# Refining a nanobody against Hfq

The starting design is a 124-residue nanobody (VHH) that sits against Hfq, an RNA-binding protein from an unclassified Acidobacteriota bacterium, mainly through its CDR3 loop.

Target sequence: MNEARPKNPNERPAEAVQDDFLNRLRREQTPVTVLLTDGSRLAGRVKSFDRFSILLESQGQEQLLFKHAIASIAPSPTKAT

Starting design: QVQLQESGGGLVQAGGSLRLSCAASEHLSGFFAMGWFRQAPGKEREFVAAINRSGDSTYYADSVKGRFTISRDNAKRTQYLQMSSLKPEDTAVYYCAAIGLFINGLTSRTAHYWGQGTQVTVSS

Computed backbone of the complex, before any changes:
Amino acid sequence: MNEARPKNPNERPAEAVQDDFLNRLRREQTPVTVLLTDGSRLAGRVKSFDRFSILLESQGQEQLLFKHAIASIAPSPTKAT
Amino acid sequence: QVQLQESGGGLVQAGGSLRLSCAASEHLSGFFAMGWFRQAPGKEREFVAAINRSGDSTYYADSVKGRFTISRDNAKRTQYLQMSSLKPEDTAVYYCAAIGLFINGLTSRTAHYWGQGTQVTVSS
Repeated sequence: MNEARPKNPNERPAEAVQDDFLNRLRREQTPVTVLLTDGSRLAGRVKSFDRFSILLESQGQEQLLFKHAIASIAPSPTKAT
Repeated sequence: QVQLQESGGGLVQAGGSLRLSCAASEHLSGFFAMGWFRQAPGKEREFVAAINRSGDSTYYADSVKGRFTISRDNAKRTQYLQMSSLKPEDTAVYYCAAIGLFINGLTSRTAHYWGQGTQVTVSS
């Protein structure tokens, strides 16, 4: 049974949950849409990330995005081949 | 093409209950969470509740804690919002949402896709 839950207030850090999801996106090279806190949208693939930032690649160009500027990241609904 | 479809809204007396449902297309199965936002007349769309993919993490706005319960049925790709002890202040259009990995809290800016909305009206 893998259903251990972390204790409050030192429950599992949000960064661990983020890292698991981001690693899947990077590993699978999933096309993503990034929603920024200012309301703008970016499209690309997660190339790498660390504790504070995400490197997004689109059309051969890389953008460094700081996590505090990101509202959310999700798979893009694109046609599969 | 509709990717999120709400149902279950309507008119209910204060103190009553409603259950909202939201069916999601398969293309959204990879999202971090599914949830609900609401918008009352003259107000901004606000977060209500969310549940992650596995169903073992739930999130609630303070205004609905203890009254609303979110759940999901993964086989049907459907999430449910059970609303109880309804108040006139809960009157709003309720929107189902596909929520990406949120980094700085759950806000309307974390939702990538929205349903068309379902009206909930609570009469006094």

Numbering is sequential along each chain rather than by an antibody scheme. All structures and binding effects here are computed, not measured, and may be mistaken.

In CDR3, L101 and I103 form backbone hydrogen bonds with target strand residues I73 and A71, and L101 also rests on the helix carrying Q18, F21 and L22. N104 bonds to the target backbone nearby, while R109, T110, H112 and Y113 extend the contact across the target's sheet and tail. CDR1 contributes F31 and F32, and CDR2 places R53 near the target's like-charged R24. Every change is made in the binder, on the running best.

## Round 1: F32L+T110F

F32 lies against target V17 and F21. T110 sits on target A71 and S72, with a backbone hydrogen bond to S72.

Predicted binding is sharply reduced, and the starting design remains the running best. The variant has no reliable docked position. A phenyl ring may be too bulky where threonine lies against the strand, but the smaller side chain at 32 could also contribute.

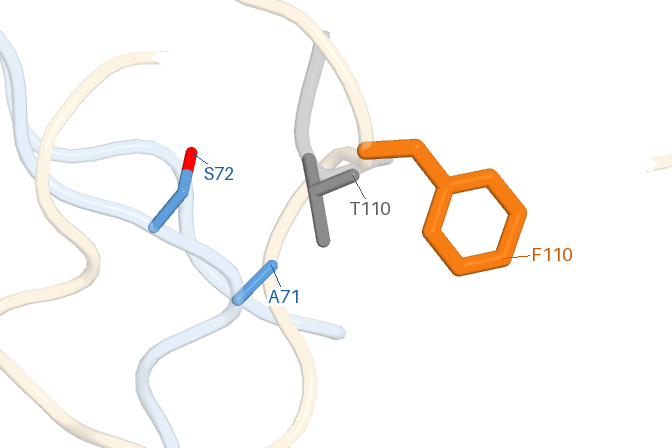
T110F beside target A71 and S72, laid onto the earlier pose, with the old side chain gray, the new one orange and target residues blue. Only one of the repeated predictions is pictured each time, with dashes for its possible hydrogen bonds; the text goes by what most predictions agree on, which may be fewer bonds.

## Round 2: I103L

I103 contacts target K67 and I70, and its backbone pairs with A71.

The variant outperforms the start in silico and becomes the running best. Leucine keeps the K67 and I70 contacts and also reaches target Q18, although the A71 bond is not evident in this model. Moving the branch one carbon farther from the backbone probably fits the site better while preserving its nonpolar character.

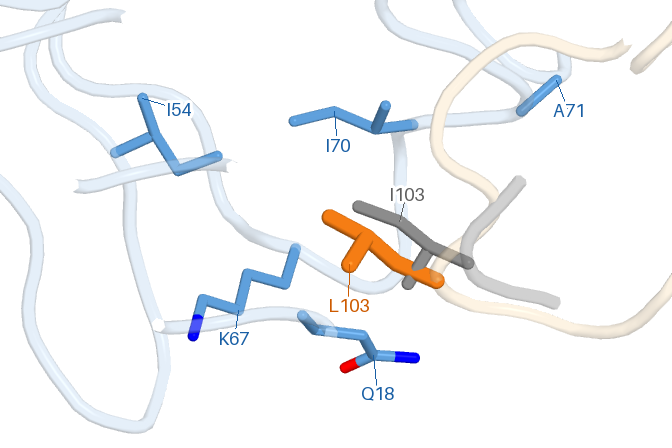
I103L among target Q18, I54, K67, I70 and A71.

## Round 3: F31E+Y113F

F31 covers target A74 and P75, and Y113 leans on target P77.

Predicted binding is improved, so both changes are carried forward. E31 contacts target F21 and P75 and forms a salt bridge with R24, while F113 stays on P77. The pose shifts: binder F32 moves from V17 and F21 to A74 and P75, and framework F47 meets target P9. The salt bridge may help, but its effect cannot be separated from the shift or the lost hydroxyl at 113.

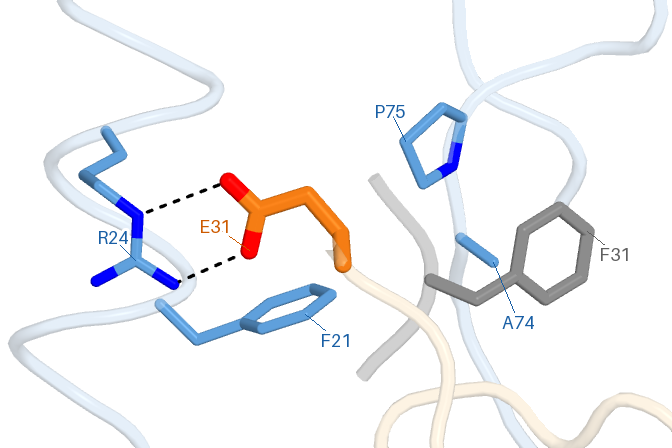
F31E with target F21, R24, A74 and P75.

## Round 4: R109Y+H112W

R109 hydrogen-bonds to the backbone of target T37 and lies along T37, D38 and G39. H112 nestles among target T33, L35, S72, I73 and A74, hydrogen-bonding to S72.

This pair underperforms badly in silico and is dropped. No dependable complex emerges. Tyrosine lacks arginine's flexible reach, and tryptophan may overfill the histidine site; either could be responsible.

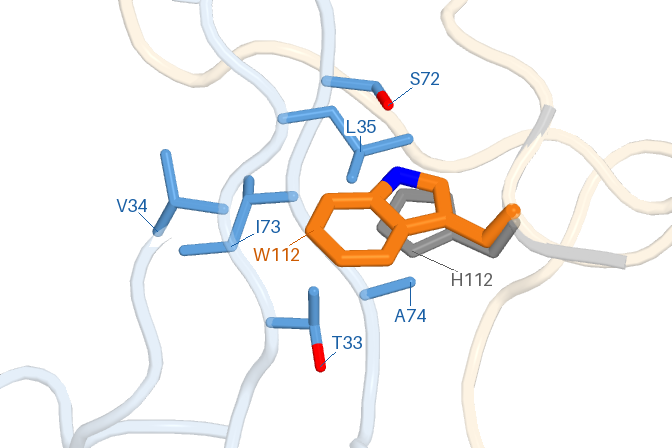
H112W laid onto the earlier pose, near target T33, L35, S72 and A74.

## Round 5: R53E+F113E

R53 sits close to the positive charge of target R24, and F113 rests on target P77.

Predicted binding is reduced, and the running best stands. E53 only grazes target F21, with no salt bridge to R24. E113 hardly reaches P77, and binder F32 loses target P75. Any relief of repulsion seems to be outweighed by lost nonpolar contact, though neither change is tested alone.

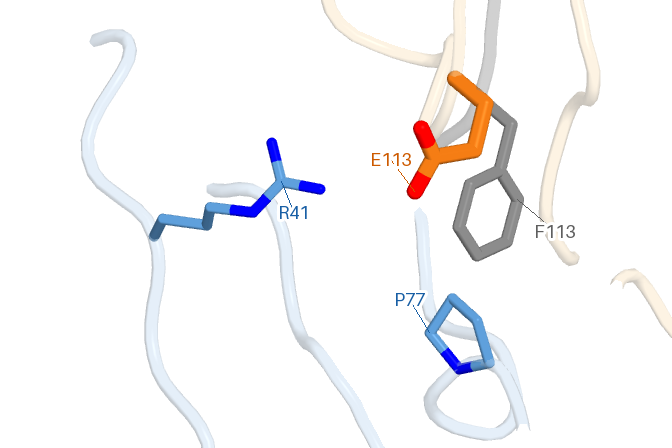
F113E near target R41 and P77.

## Round 6: Y59F+G100S

Y59, in CDR2, lies on K7 and P9 of the target's N-terminal segment. G100 skims target S72, I73 and A74.

The changes are set aside because predicted binding is greatly reduced. The model finds no convincing placement. Serine may crowd the strand or restrict a backbone shape that glycine allows, although the missing tyrosine hydroxyl may matter too.

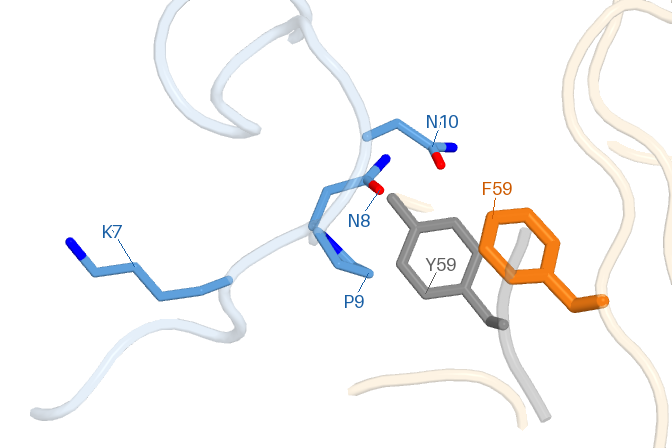
Y59F beside target K7, N8, P9 and N10.

## Round 7: H112I+F113V

H112 occupies the sheet surface around target L35 and bonds to S72, while F113 covers target P77.

In silico, the variant underperforms by a wide margin and is not kept. I112 retains only A74, V113 has no consistent partner, and binder E31 loses target P75. These branched aliphatic side chains probably cannot cover the surface as the rings do, and isoleucine cannot replace histidine's hydrogen bond.

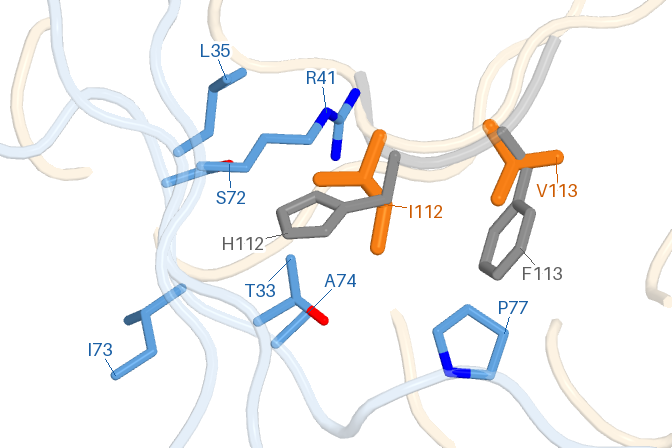
H112I and F113V with target T33, L35, S72, A74 and P77.

## Round 8: R109V

R109 stretches along target T37 to G39 and bonds to the T37 backbone.

Predicted binding is strongly reduced, leaving the running best in place. Valine touches only G39. Farther away, binder F47 loses target P9, and binder T58 and Y59 lose target K7. This single change suggests that arginine's length and hydrogen-bond donors help hold the whole nanobody in position.

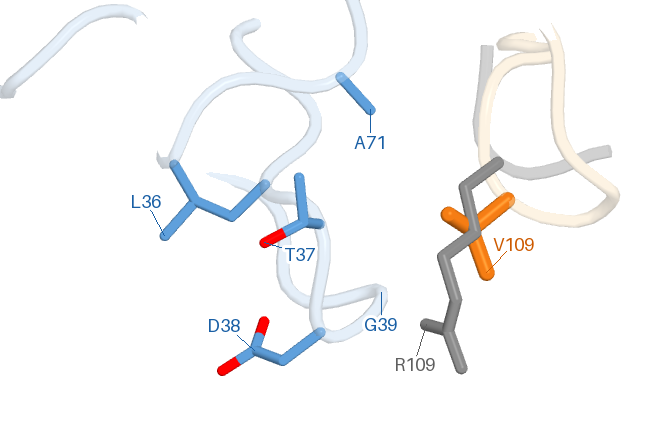
R109V near target T37, D38 and G39.

## Round 9: F102Y+N104Q

F102 rests on target P13. N104 contacts target H68 and hydrogen-bonds to R12 and to the backbone of K67, H68 and I70.

The pair underperforms heavily in silico and is discarded. Y102 touches R12 as well as P13, and Q104 still contacts H68, but only its K67 bond survives. Binder T58, Y60 and L103 also lose contacts with the target's N-terminal segment. Glutamine's extra methylene plausibly puts the amide out of register, though Y102 may share the cost.

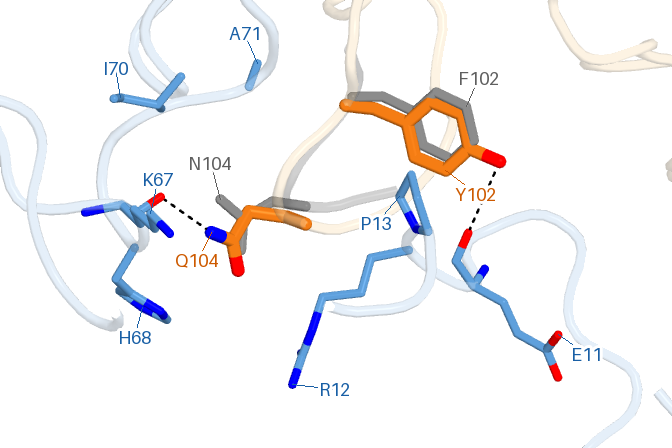
N104Q and F102Y with target R12, P13, K67, H68 and I70.

## Round 10: N104Y

N104 directs its small amide toward the backbone of target K67, H68 and I70 and also bonds to R12.

With tyrosine there, predicted binding is severely reduced, so asparagine stays. The variant has no trustworthy pose. Although tyrosine can hydrogen-bond, its hydroxyl sits at the far end of a rigid ring, probably beyond the backbone groups that asparagine reaches.

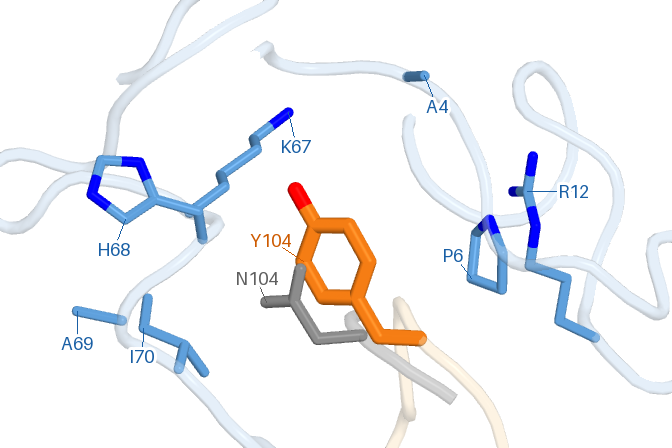
N104Y with target R12, K67, H68 and I70.

## Round 11: S29T+G105S

S29, in CDR1, touches target P75, and G105 brushes target P9 and N10.

The variant substantially underperforms in silico, and neither change is retained. T29 meets target T78 instead, and S105 has no stable contact. Binder H112 gains a backbone bond to target R41, but binder F32, F47 and T58 lose their respective contacts with P75, P9 and K7. Glycine may be needed to shape CDR3, but the contacts do not identify the cause.

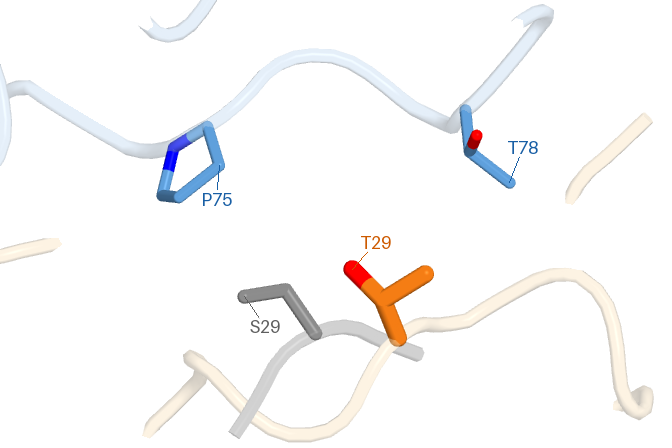
S29T near target P75 and T78.

## Round 12: N104T

N104 ties CDR3 to target R12 and the backbone of K67, H68 and I70.

Predicted binding is much reduced, and the change is rejected. Threonine makes none of those bonds and touches target T37 instead, while binder T110 loses its packing against S72. Being small and polar is apparently insufficient: the site seems to need an amide at asparagine's exact reach.

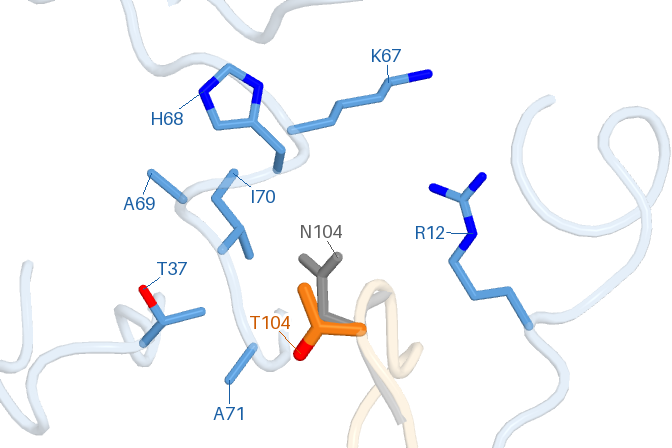
N104T with target T37, K67, H68 and I70.

## Round 13: E31F+F32Y

E31 contacts target F21 and P75 and pairs with R24. F32 lies on target A74 and P75.

This variant outperforms the running best in silico and replaces it. The restored F31 takes over A74 and P75, while Y32 settles on target P13 and F21. Binder F102 gains target R12, and binder R109 and H112 lose some packing on D38 and S72. Two rings covering separate nonpolar patches appear to be worth more than the salt bridge, though the gain belongs to the pair.

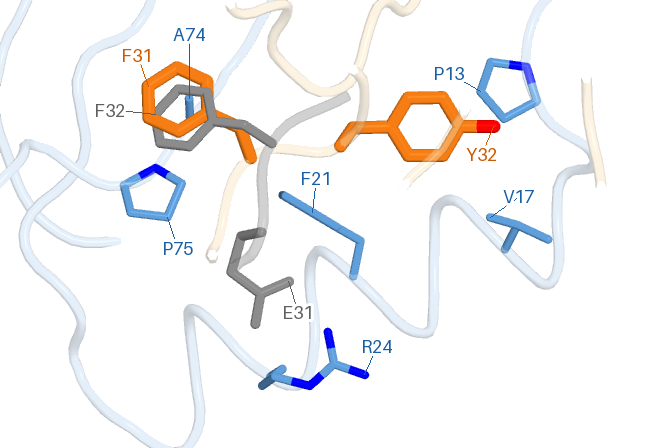
E31F and F32Y with target P13, F21, R24, A74 and P75.

## Round 14: L103K+L106I

L103 contacts target Q18, K67 and I70, with backbone bonds to R12 and A71. L106 lies on target P9 and pairs with its backbone.

Predicted binding is drastically reduced, and both leucines stay. The complex cannot be placed with confidence. Lysine would bring a positive charge into a partly nonpolar site beside K67, and isoleucine's branching may disturb the pairing at P9. Their shares are unknown.

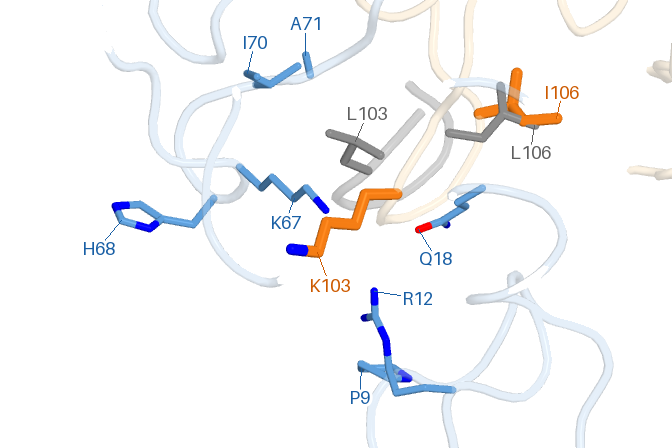
L103K and L106I with target P9, R12, Q18, K67 and I70.

## Round 15: N104F

In the running best, N104 touches target H68 and bonds to the backbone of K67 and I70.

Phenylalanine underperforms markedly in silico and is not adopted. It lies against K67 and H68 without forming those bonds, and binder T110 loses target A71. Nonpolar contact seems a poor substitute for the well-placed amide, consistent with the other replacements here.

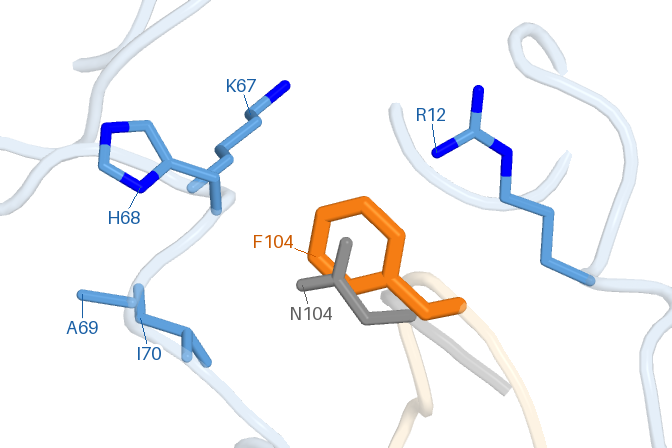
N104F with target K67, H68, A69 and I70.

## Round 16: G30V+L103F

G30 lightly touches target F21 and P75, while L103 fills the space between target Q18, K67 and I70.

Predicted binding is far reduced, so the running best is retained. No credible binding arrangement appears. Both changes add bulk: valine could distort CDR1, and phenylalanine could exceed the room available at 103.

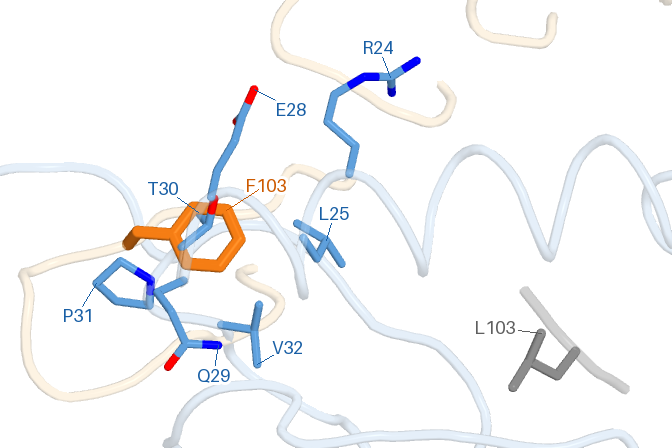
L103F laid onto the earlier pose, with target residues including R24, L25, E28 and V32.

## What this target wants

The best design overall comes from round 13 and carries F32Y+I103L+Y113F relative to the start. It greatly outperforms the starting design in silico, with a confidently predicted interface.

Final design: QVQLQESGGGLVQAGGSLRLSCAASEHLSGFYAMGWFRQAPGKEREFVAAINRSGDSTYYADSVKGRFTISRDNAKRTQYLQMSSLKPEDTAVYYCAAIGLFLNGLTSRTAHFWGQGTQVTVSS

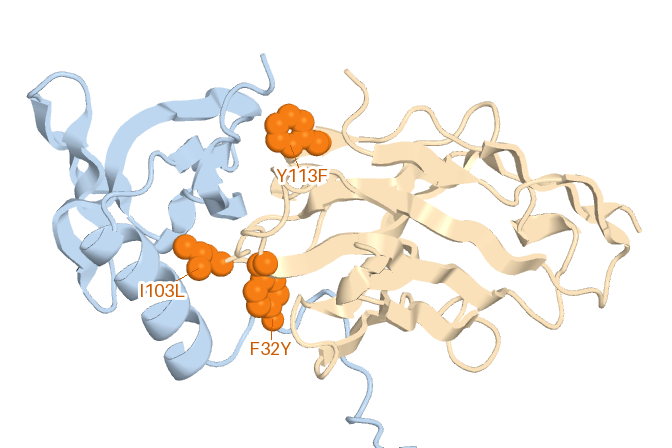
The final complex, with the target pale blue, the binder pale orange and side chains that differ from the start as orange spheres.

The predictions favor a CDR3 that pairs with the target strand at A71 and I73, using leucines at binder positions 101 and 103 to cover the neighboring nonpolar surface. Single changes give the clearest evidence, favoring leucine over isoleucine at 103, asparagine at 104 for the K67 and I70 backbone, and long, hydrogen-bonding arginine at 109 for T37.

Paired changes support, less directly, compact T110 on the strand, H112 bonding to target S72, and aromatic rings at binder positions 31, 32 and 113 covering target A74, P75, P13, F21 and P77. The target's N-terminal segment is held by binder F47, residues 57 to 60, K65, F102 and L106, and several weaker variants lose part of that grip.

The predictions disfavor replacing N104, shortening R109, or trading the rings at 112 and 113 for aliphatic side chains. They also suggest caution about adding bulk at 103, 110, 112 or glycines 30, 100 and 105. Charge matching near target R24 appears secondary to close packing and precisely placed hydrogen bonds.